# Design review: a nanobody against an Alteromonas DUF3630 protein

The target is a DUF3630 domain-containing protein from Alteromonas.

Target sequence: MPPHAANLTHAIQLTEHGVTLALPLPQTPLKTQQWVAQFGARFALNLGEPDWGADRYQIALSNEVVSCLLCIEWLCEAIWLEPLGASQSPQQLHRYLIDRLKTENA

Starting nanobody, numbered sequentially along the chain: QLQLVESGGGLVQAGGSMRLSCAASGFIDGYTVGWHRQAPGKQRELVAKIGGSNTDYDDSVKGRFTISRDNTKNTVYLQMNSLKVEDTAVYYCAALLISEDTFSFYWGQGTQVTVSS

Every structure and binding outcome here is computed, and none is measured.

## 1. p.Ser104Arg

The binder's Ser104, in CDR3, has no stable contact with the target. With arginine there, the variant is predicted to bind better and becomes the incumbent. Arg104 makes no lasting contact either. Elsewhere, binder Lys49 gains packing against target Asp55, and binder Ile98 loses its backbone hydrogen bond to target Ala54. Positive charge may suit this acidic site, but the contacts do not explain the gain.

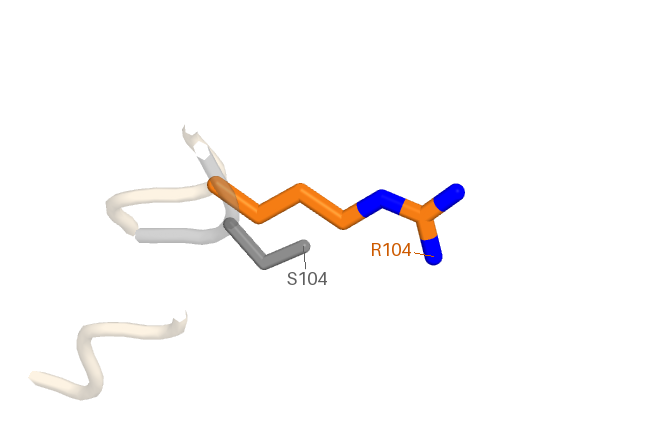
The p.Ser104Arg site, with the old side chain gray and the new one orange; target residues, blue in close-ups, are too distant to appear. In every panel, a dashed line is a polar contact in that particular model; the text counts only contacts that most of the models share.

## 2. p.Ile98Val

Ile98 in CDR3 rests against target Trp52, Asp55 and Trp74. Shortening it to valine is predicted to be tolerated, with little change either way, so the incumbent stays. Val98 keeps the same partners, suggesting that isoleucine's extra carbon is dispensable.

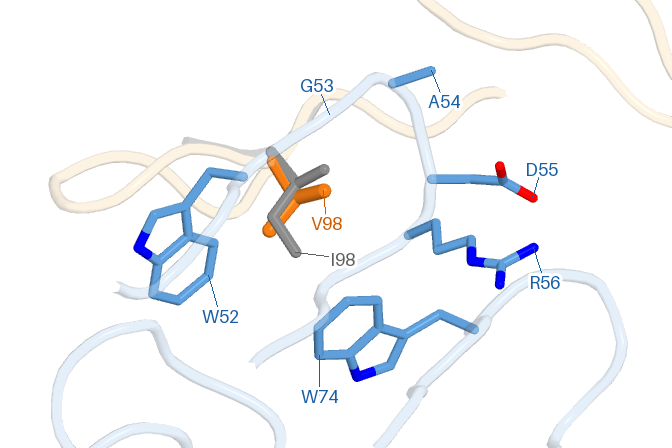
The p.Ile98Val mutation beside target Trp52, Ala54, Asp55, Arg56 and Trp74.

## 3. p.Phe105Lys

In the incumbent, Phe105 of CDR3 lies against target Trp74 and Leu75. The lysine variant is inferior by the score and is dropped. Lys105 only grazes target Trp74 and Glu77, so the mutation probably gives up hydrophobic packing without earning a salt bridge in return.

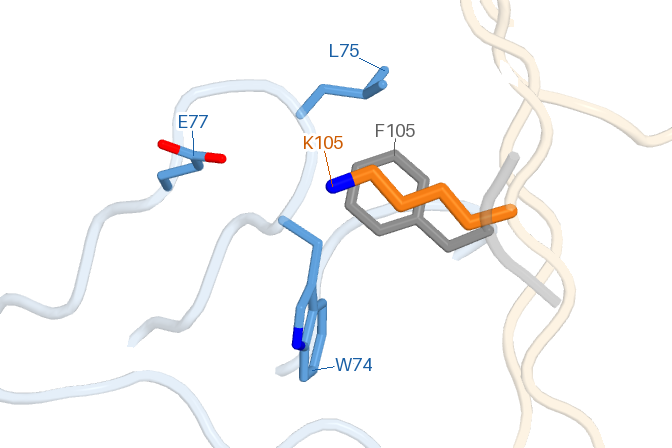
The p.Phe105Lys mutation with target Trp74, Leu75 and Glu77.

## 4. p.Ser99Thr

Ser99 in CDR3 brushes target Pro29 and Trp52. Threonine makes the design less likely to bind, by the model, and is not kept. Its own contacts are equally faint, while the changes seen at binder Lys49 and Ile98 in variant 1 are reversed. A side chain branched close to the backbone may shift the loop.

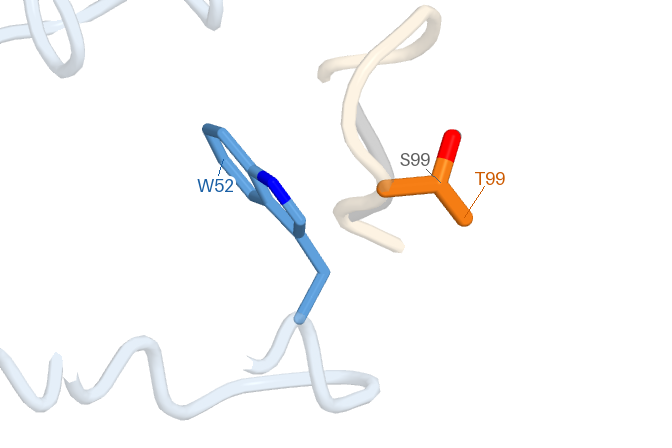
The p.Ser99Thr mutation near target Trp52.

## 5. p.Gly51Tyr

Gly51 in CDR2 has no side chain and no persistent target contact. Tyrosine is predicted to be advantageous, and it joins Arg104 in the incumbent. Tyr51 reaches Ala54 in a target loop, probably adding buried surface while leaving the existing contacts intact.

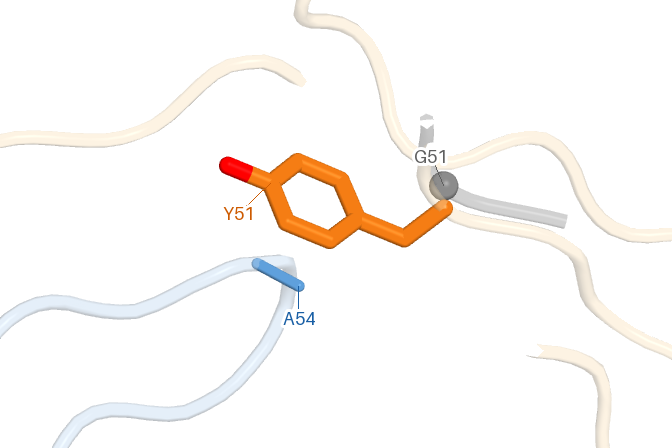
The p.Gly51Tyr mutation beside target Ala54.

## 6. p.Thr32Ile + p.Val33Lys + p.Lys49Arg + p.Tyr51Phe

In CDR1, Thr32 hydrogen-bonds to the backbone of target Ala54 and packs against Ala54, Asp55 and Leu75, while binder Val33 grazes that leucine. In CDR2, Lys49 forms salt bridges with target Asp55 and Glu73 and lies against Leu75; binder Tyr51 meets target Ala54.

The variant is predicted to bind far worse and is discarded. The model cannot place it reliably. Losing the Thr32 hydroxyl or reshaping the salt bridges could matter, but no mutation is isolated.

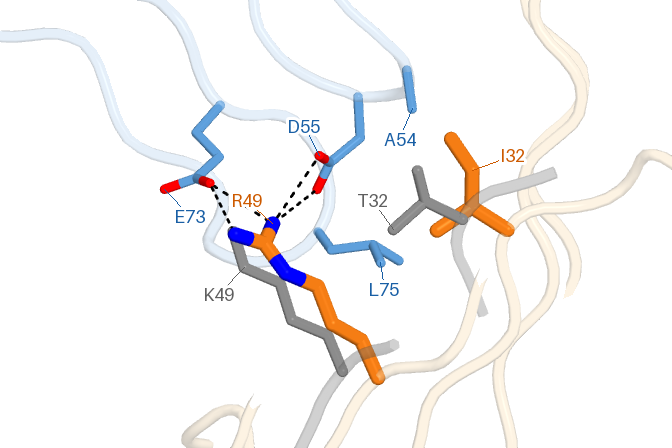
The p.Lys49Arg + p.Thr32Ile mutations with target Ala54, Asp55, Glu73 and Leu75.

## 7. p.Ser99Thr

With Tyr51 now in the binder, Ser99 still only skims target Pro29 and Trp52. Here threonine is predicted to be severely damaging, and serine stays. Thr99 has the same light contacts, but binder Thr32 loses its hydrogen bond to target Ala54, and binder Lys49 and Ile98 lose packing against target Asp55 and Arg56, respectively. As in variant 4, an indirect effect on loop shape seems plausible.

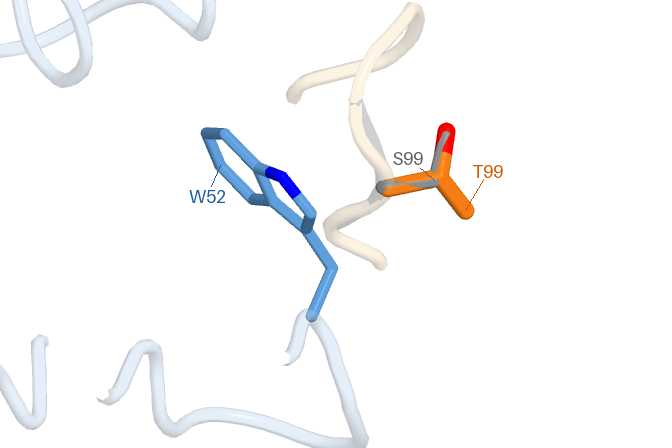
The p.Ser99Thr mutation shown with target Trp52.

## 8. p.Thr32Arg + p.Glu100Val + p.Asp101Asn + p.Phe103Ile

Binder Thr32 engages target Ala54, Asp55 and Leu75. In CDR3, Glu100 leans on target Trp52, Asp101 brushes target Pro29, and Phe103 covers target Gln27, Thr28, Pro29 and Trp74. By the score, this combination is far inferior to the incumbent. No dependable complex emerges; arginine may be too large for binder position 32, although the other mutations could contribute.

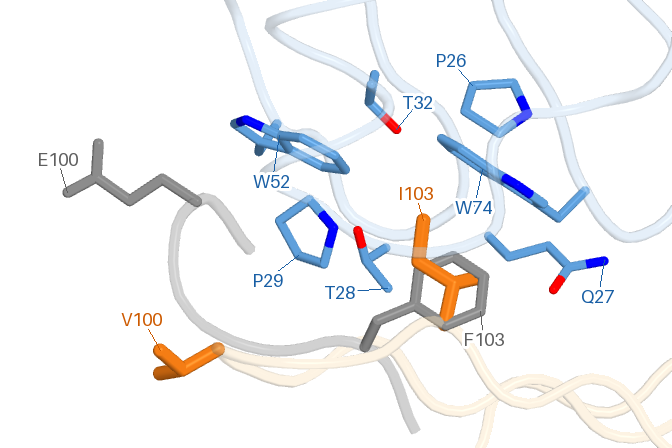
The p.Phe103Ile + p.Glu100Val mutations with target Gln27, Thr28, Pro29, Trp52 and Trp74.

## 9. p.Val33Leu + p.Gly34Asn + p.Thr102Val + p.Phe103Ile

Val33 and Gly34 in CDR1 lightly touch target Leu75. Thr102 in CDR3 grazes target Pro29, part of the patch under binder Phe103. The variant is predicted to bind worse and is set aside.

In the binder, Leu33 has no stable contact, Val102 stays marginal, and Ile103 keeps the phenylalanine's partners while adding target Trp52. Target Leu75 now packs against binder Asn34, His36, Ala94 and Trp107, but loses binder Thr32 and Leu46 and its backbone hydrogen bond with His36. The added side chain at binder position 34 may displace this leucine.

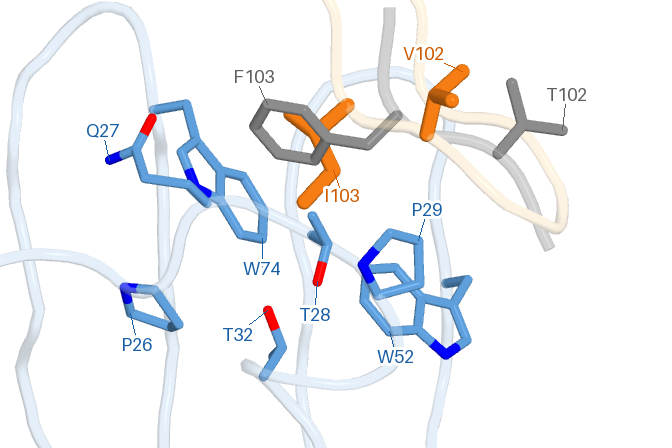
The p.Phe103Ile + p.Thr102Val mutations with target Gln27, Thr28, Pro29, Trp52 and Trp74.

## 10. p.Thr32Ile + p.Tyr51Met + p.Ile98Leu + p.Phe103Gly

Binder Thr32 and Tyr51 both meet target Ala54. In CDR3, Ile98 contacts target Trp52, Asp55, Arg56 and Trp74, and Phe103 covers the target's Pro29 patch. By the model, this variant is far less likely to bind, so the incumbent stands. Its placement is uncertain. Removing both the Phe103 ring and the Thr32 hydroxyl is a plausible cause.

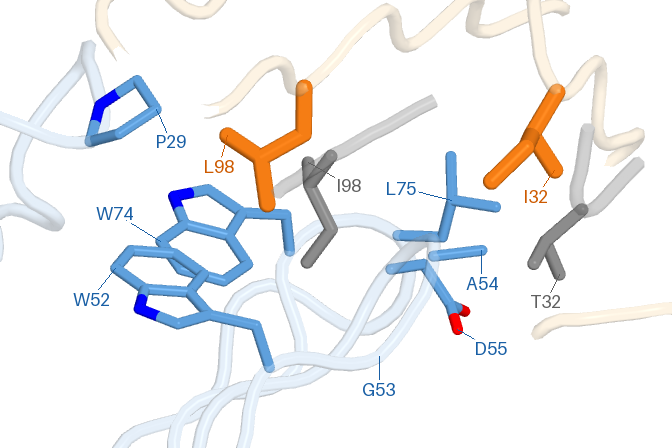
The p.Ile98Leu + p.Thr32Ile mutations with target Trp52, Ala54, Asp55, Trp74 and Leu75.

## 11. p.Thr32Val + p.Val33Leu + p.Ile98Thr + p.Phe103Asp

Binder Thr32 and, faintly, Val33 touch target Leu75, while binder Ile98 and Phe103 share target Trp74. Together the mutations are predicted to be highly damaging, and none is kept. There is no trustworthy arrangement to inspect, but polar replacements probably suit the target's tryptophan and proline surfaces poorly.

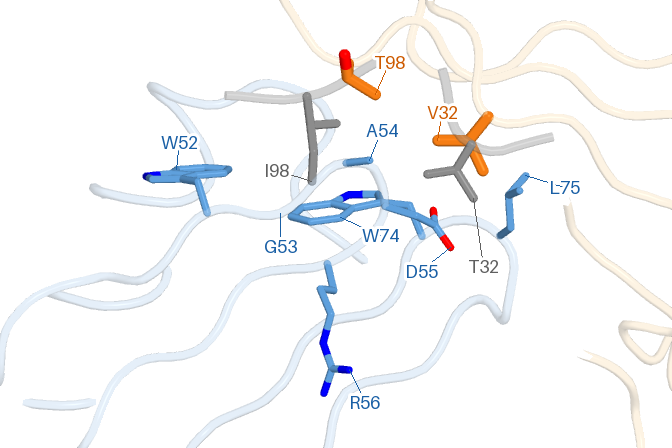
The p.Ile98Thr + p.Thr32Val mutations with target Trp52, Ala54, Asp55, Trp74 and Leu75.

## 12. p.Gly34Leu + p.Lys49Asn + p.Leu96Thr + p.Ile98Tyr

Binder Gly34 borders target Leu75, and binder Lys49 pairs with target Asp55 and Glu73. In CDR3, Leu96 presses against target Asp55 and Leu75, and Ile98 against target Trp52 and Trp74. The variant is predicted to bind much worse than the incumbent. It finds no convincing position, perhaps because it removes a paired charge while remodelling the central packing.

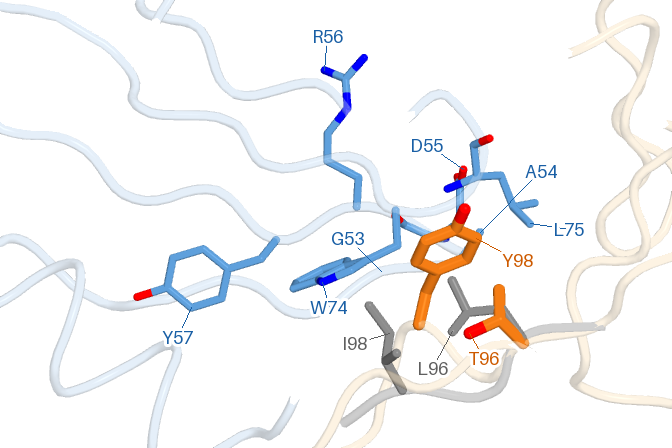
The p.Ile98Tyr + p.Leu96Thr mutations overlaid on the earlier design's pose, with target Ala54, Asp55, Arg56, Trp74 and Leu75.

## 13. p.Leu96Phe

Binder Leu96 sits against target Asp55 and Leu75. Phenylalanine is inferior by the score, leaving the incumbent unchanged. Phe96 adds target Trp74, and binder Phe103 gains target Trp52. However, binder Thr32 loses its hydrogen bond to target Ala54, and binder Ile98 loses target Asp55 and Arg56. The larger ring may gain its contact at its neighbours' expense.

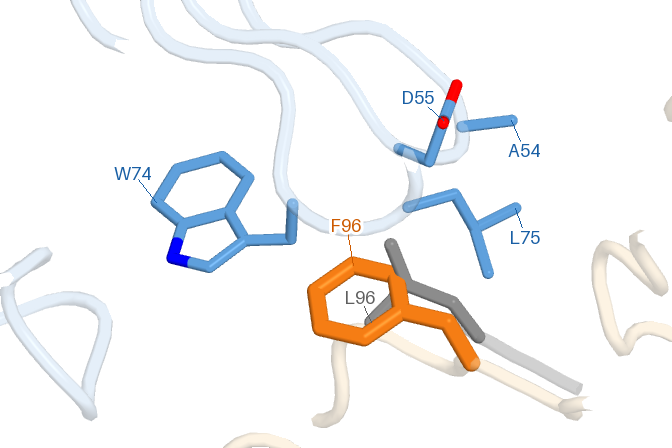
The p.Leu96Phe mutation among target Ala54, Asp55, Trp74 and Leu75.

## 14. p.Val33Met + p.Gly34Met + p.Lys49Arg + p.Glu100Met

In the binder, Val33 and Gly34 skim target Leu75, Lys49 bridges target Asp55 and Glu73, and Glu100 meets target Trp52. This set is much less likely to bind, by the model, and is rejected. No reliable binding geometry results. Crowding at position 34 or a poor fit for arginine at 49 could be responsible, but their effects cannot be separated.

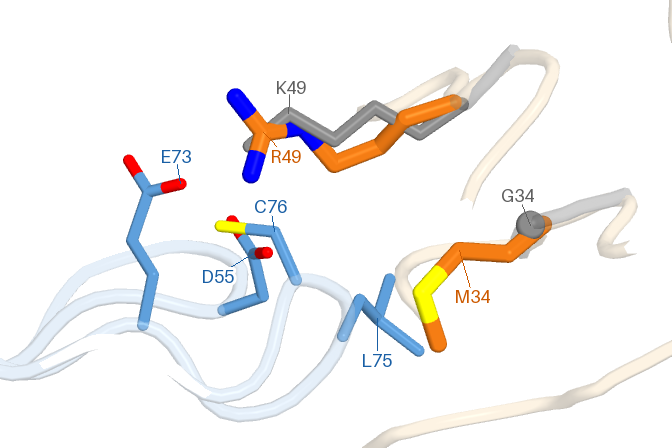
The p.Lys49Arg + p.Gly34Met mutations overlaid on the earlier design's pose, with target Asp55, Glu73, Leu75 and Cys76.

## 15. p.Ile98Ser

Binder Ile98 spans target Trp52, Asp55, Arg56 and Trp74. Serine is predicted to be strongly damaging and is not adopted. Ser98 retains packing only with target Trp52 and hydrogen-bonds to the target's Ala54 backbone, while binder Thr32 loses its own bond there. Binder Leu96 gains target Trp74, but the new interactions apparently cannot replace isoleucine's hydrophobic bulk.

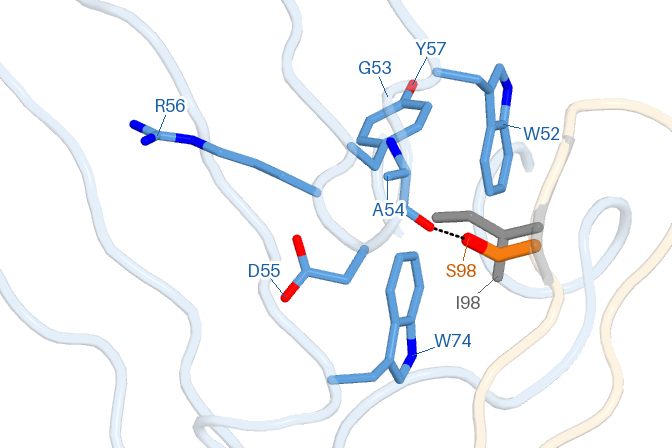
The p.Ile98Ser mutation with target Trp52, Ala54, Asp55, Arg56 and Trp74.

## 16. p.Asp29Gly + p.Leu96Phe + p.Ile98Val + p.Thr102Glu

Asp29 in CDR1 has no consistent target contact. In CDR3, Leu96 meets target Asp55 and Leu75, Ile98 spans target Trp52, Asp55, Arg56 and Trp74, and Thr102 brushes target Pro29. The variant is predicted to bind better and becomes the incumbent.

Phe96 now lies against target Trp74 and Leu75. Val98 keeps the isoleucine's partners and adds a backbone-to-backbone hydrogen bond with target Ala54. Gly29 still lacks a stable contact, and Glu102 remains marginal. Binder Thr32 moves its hydrogen bonding from target Ala54 to the backbone and side chain of Asp55, which binder Lys49 releases. Binder His36 adds packing against target Leu75.

Alone, Phe96 is unfavourable and Val98 is neutral in an earlier background, so the smaller valine may make room for the ring. Contributions from Gly29 and Glu102 cannot be excluded.

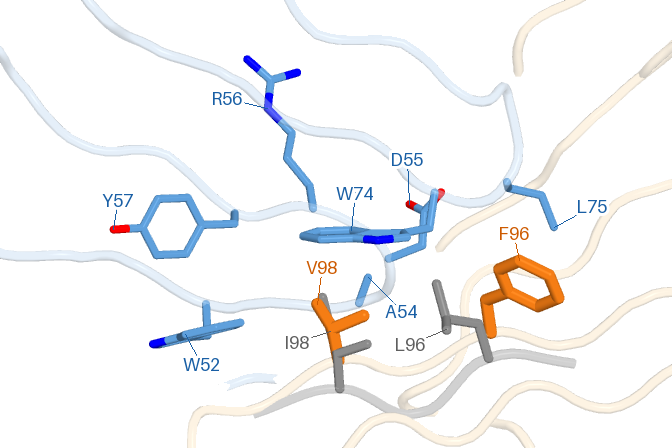
The p.Ile98Val + p.Leu96Phe mutations with target Trp52, Ala54, Asp55, Arg56, Trp74 and Leu75.

## 17. p.Val98Tyr

Binder Val98 contacts target Trp52, Asp55, Arg56 and Trp74, with a backbone bond to Ala54. Tyrosine is predicted to bind worse, so valine stays. Tyr98 meets only target Pro29 and Trp52, suggesting that it is too large for the valine's site. Binder Thr32 loses its bonds to target Asp55, and binder His36 its packing against target Leu75. New salt bridges from binder Arg44 and Lys49 to target Glu77 and Asp55, respectively, apparently do not compensate.

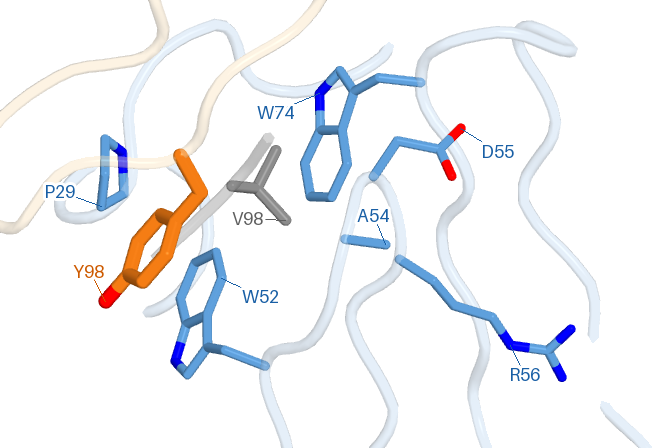
The p.Val98Tyr mutation with target Pro29, Trp52, Ala54, Asp55, Arg56 and Trp74.

## 18. p.Lys49Leu + p.Phe96Leu + p.Ser99Thr + p.Glu102His

In the binder, Lys49 pairs with target Glu73, Phe96 covers target Trp74 and Leu75, and Ser99 and Glu102 graze target Pro29. The variant is far inferior by the score and is dropped. The model settles on no credible complex. Likely contributors are the removal of lysine's charge and the return of Thr99, which is unfavourable alone.

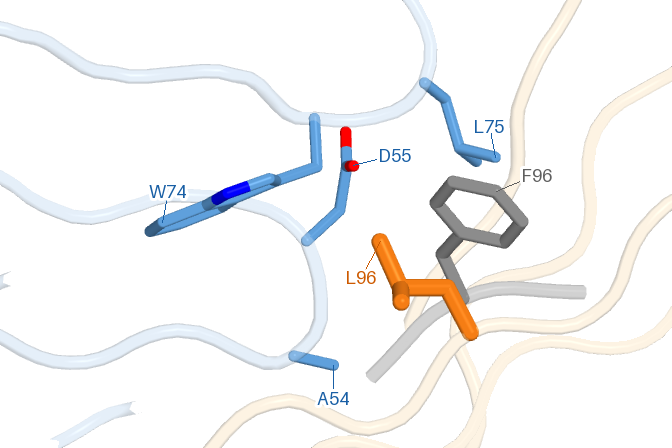
The p.Phe96Leu mutation with target Ala54, Asp55, Trp74 and Leu75.

## What the predictions favor

The best design is variant 16, carrying p.Asp29Gly + p.Gly51Tyr + p.Leu96Phe + p.Ile98Val + p.Thr102Glu + p.Ser104Arg. It is predicted to bind far better than the start, with a confidently modelled interface.

Final sequence: QLQLVESGGGLVQAGGSMRLSCAASGFIGGYTVGWHRQAPGKQRELVAKIYGSNTDYDDSVKGRFTISRDNTKNTVYLQMNSLKVEDTAVYYCAAFLVSEDEFRFYWGQGTQVTVSS

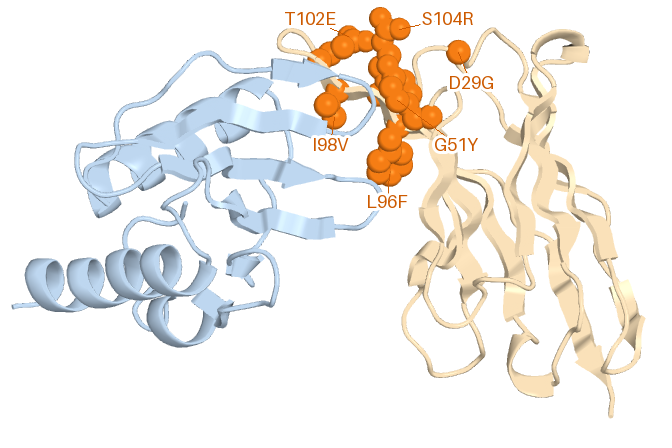
The final complex, with the target pale blue, the binder pale orange and side chains that differ from the start as orange spheres.

The predictions favor hydrophobic cover over target Trp52, Trp74 and Leu75. Binder position 98 suits a compact, branched, nonpolar residue, valine or isoleucine. Phe96 is favored only in the combination that includes Val98. The binder's Phe105 is preferred to lysine, its Tyr51 adds packing at target Ala54, and its Phe103 covers the target's Pro29 patch. Arg104 helps for reasons the contacts leave unclear.

Polar anchors surround this packing: binder Thr32 bonds to target Asp55, framework His36 to the target's Leu75 backbone, and binder Lys49 pairs with target Glu73. These look worth keeping, as does framework Leu46 against target Leu75 and Cys76, although none is tested alone.

The predictions disfavor serine or tyrosine at binder position 98 and threonine at 99. Every variant that replaces Thr32, Gly34, Lys49 or Phe103 also fares worse, though always alongside other mutations.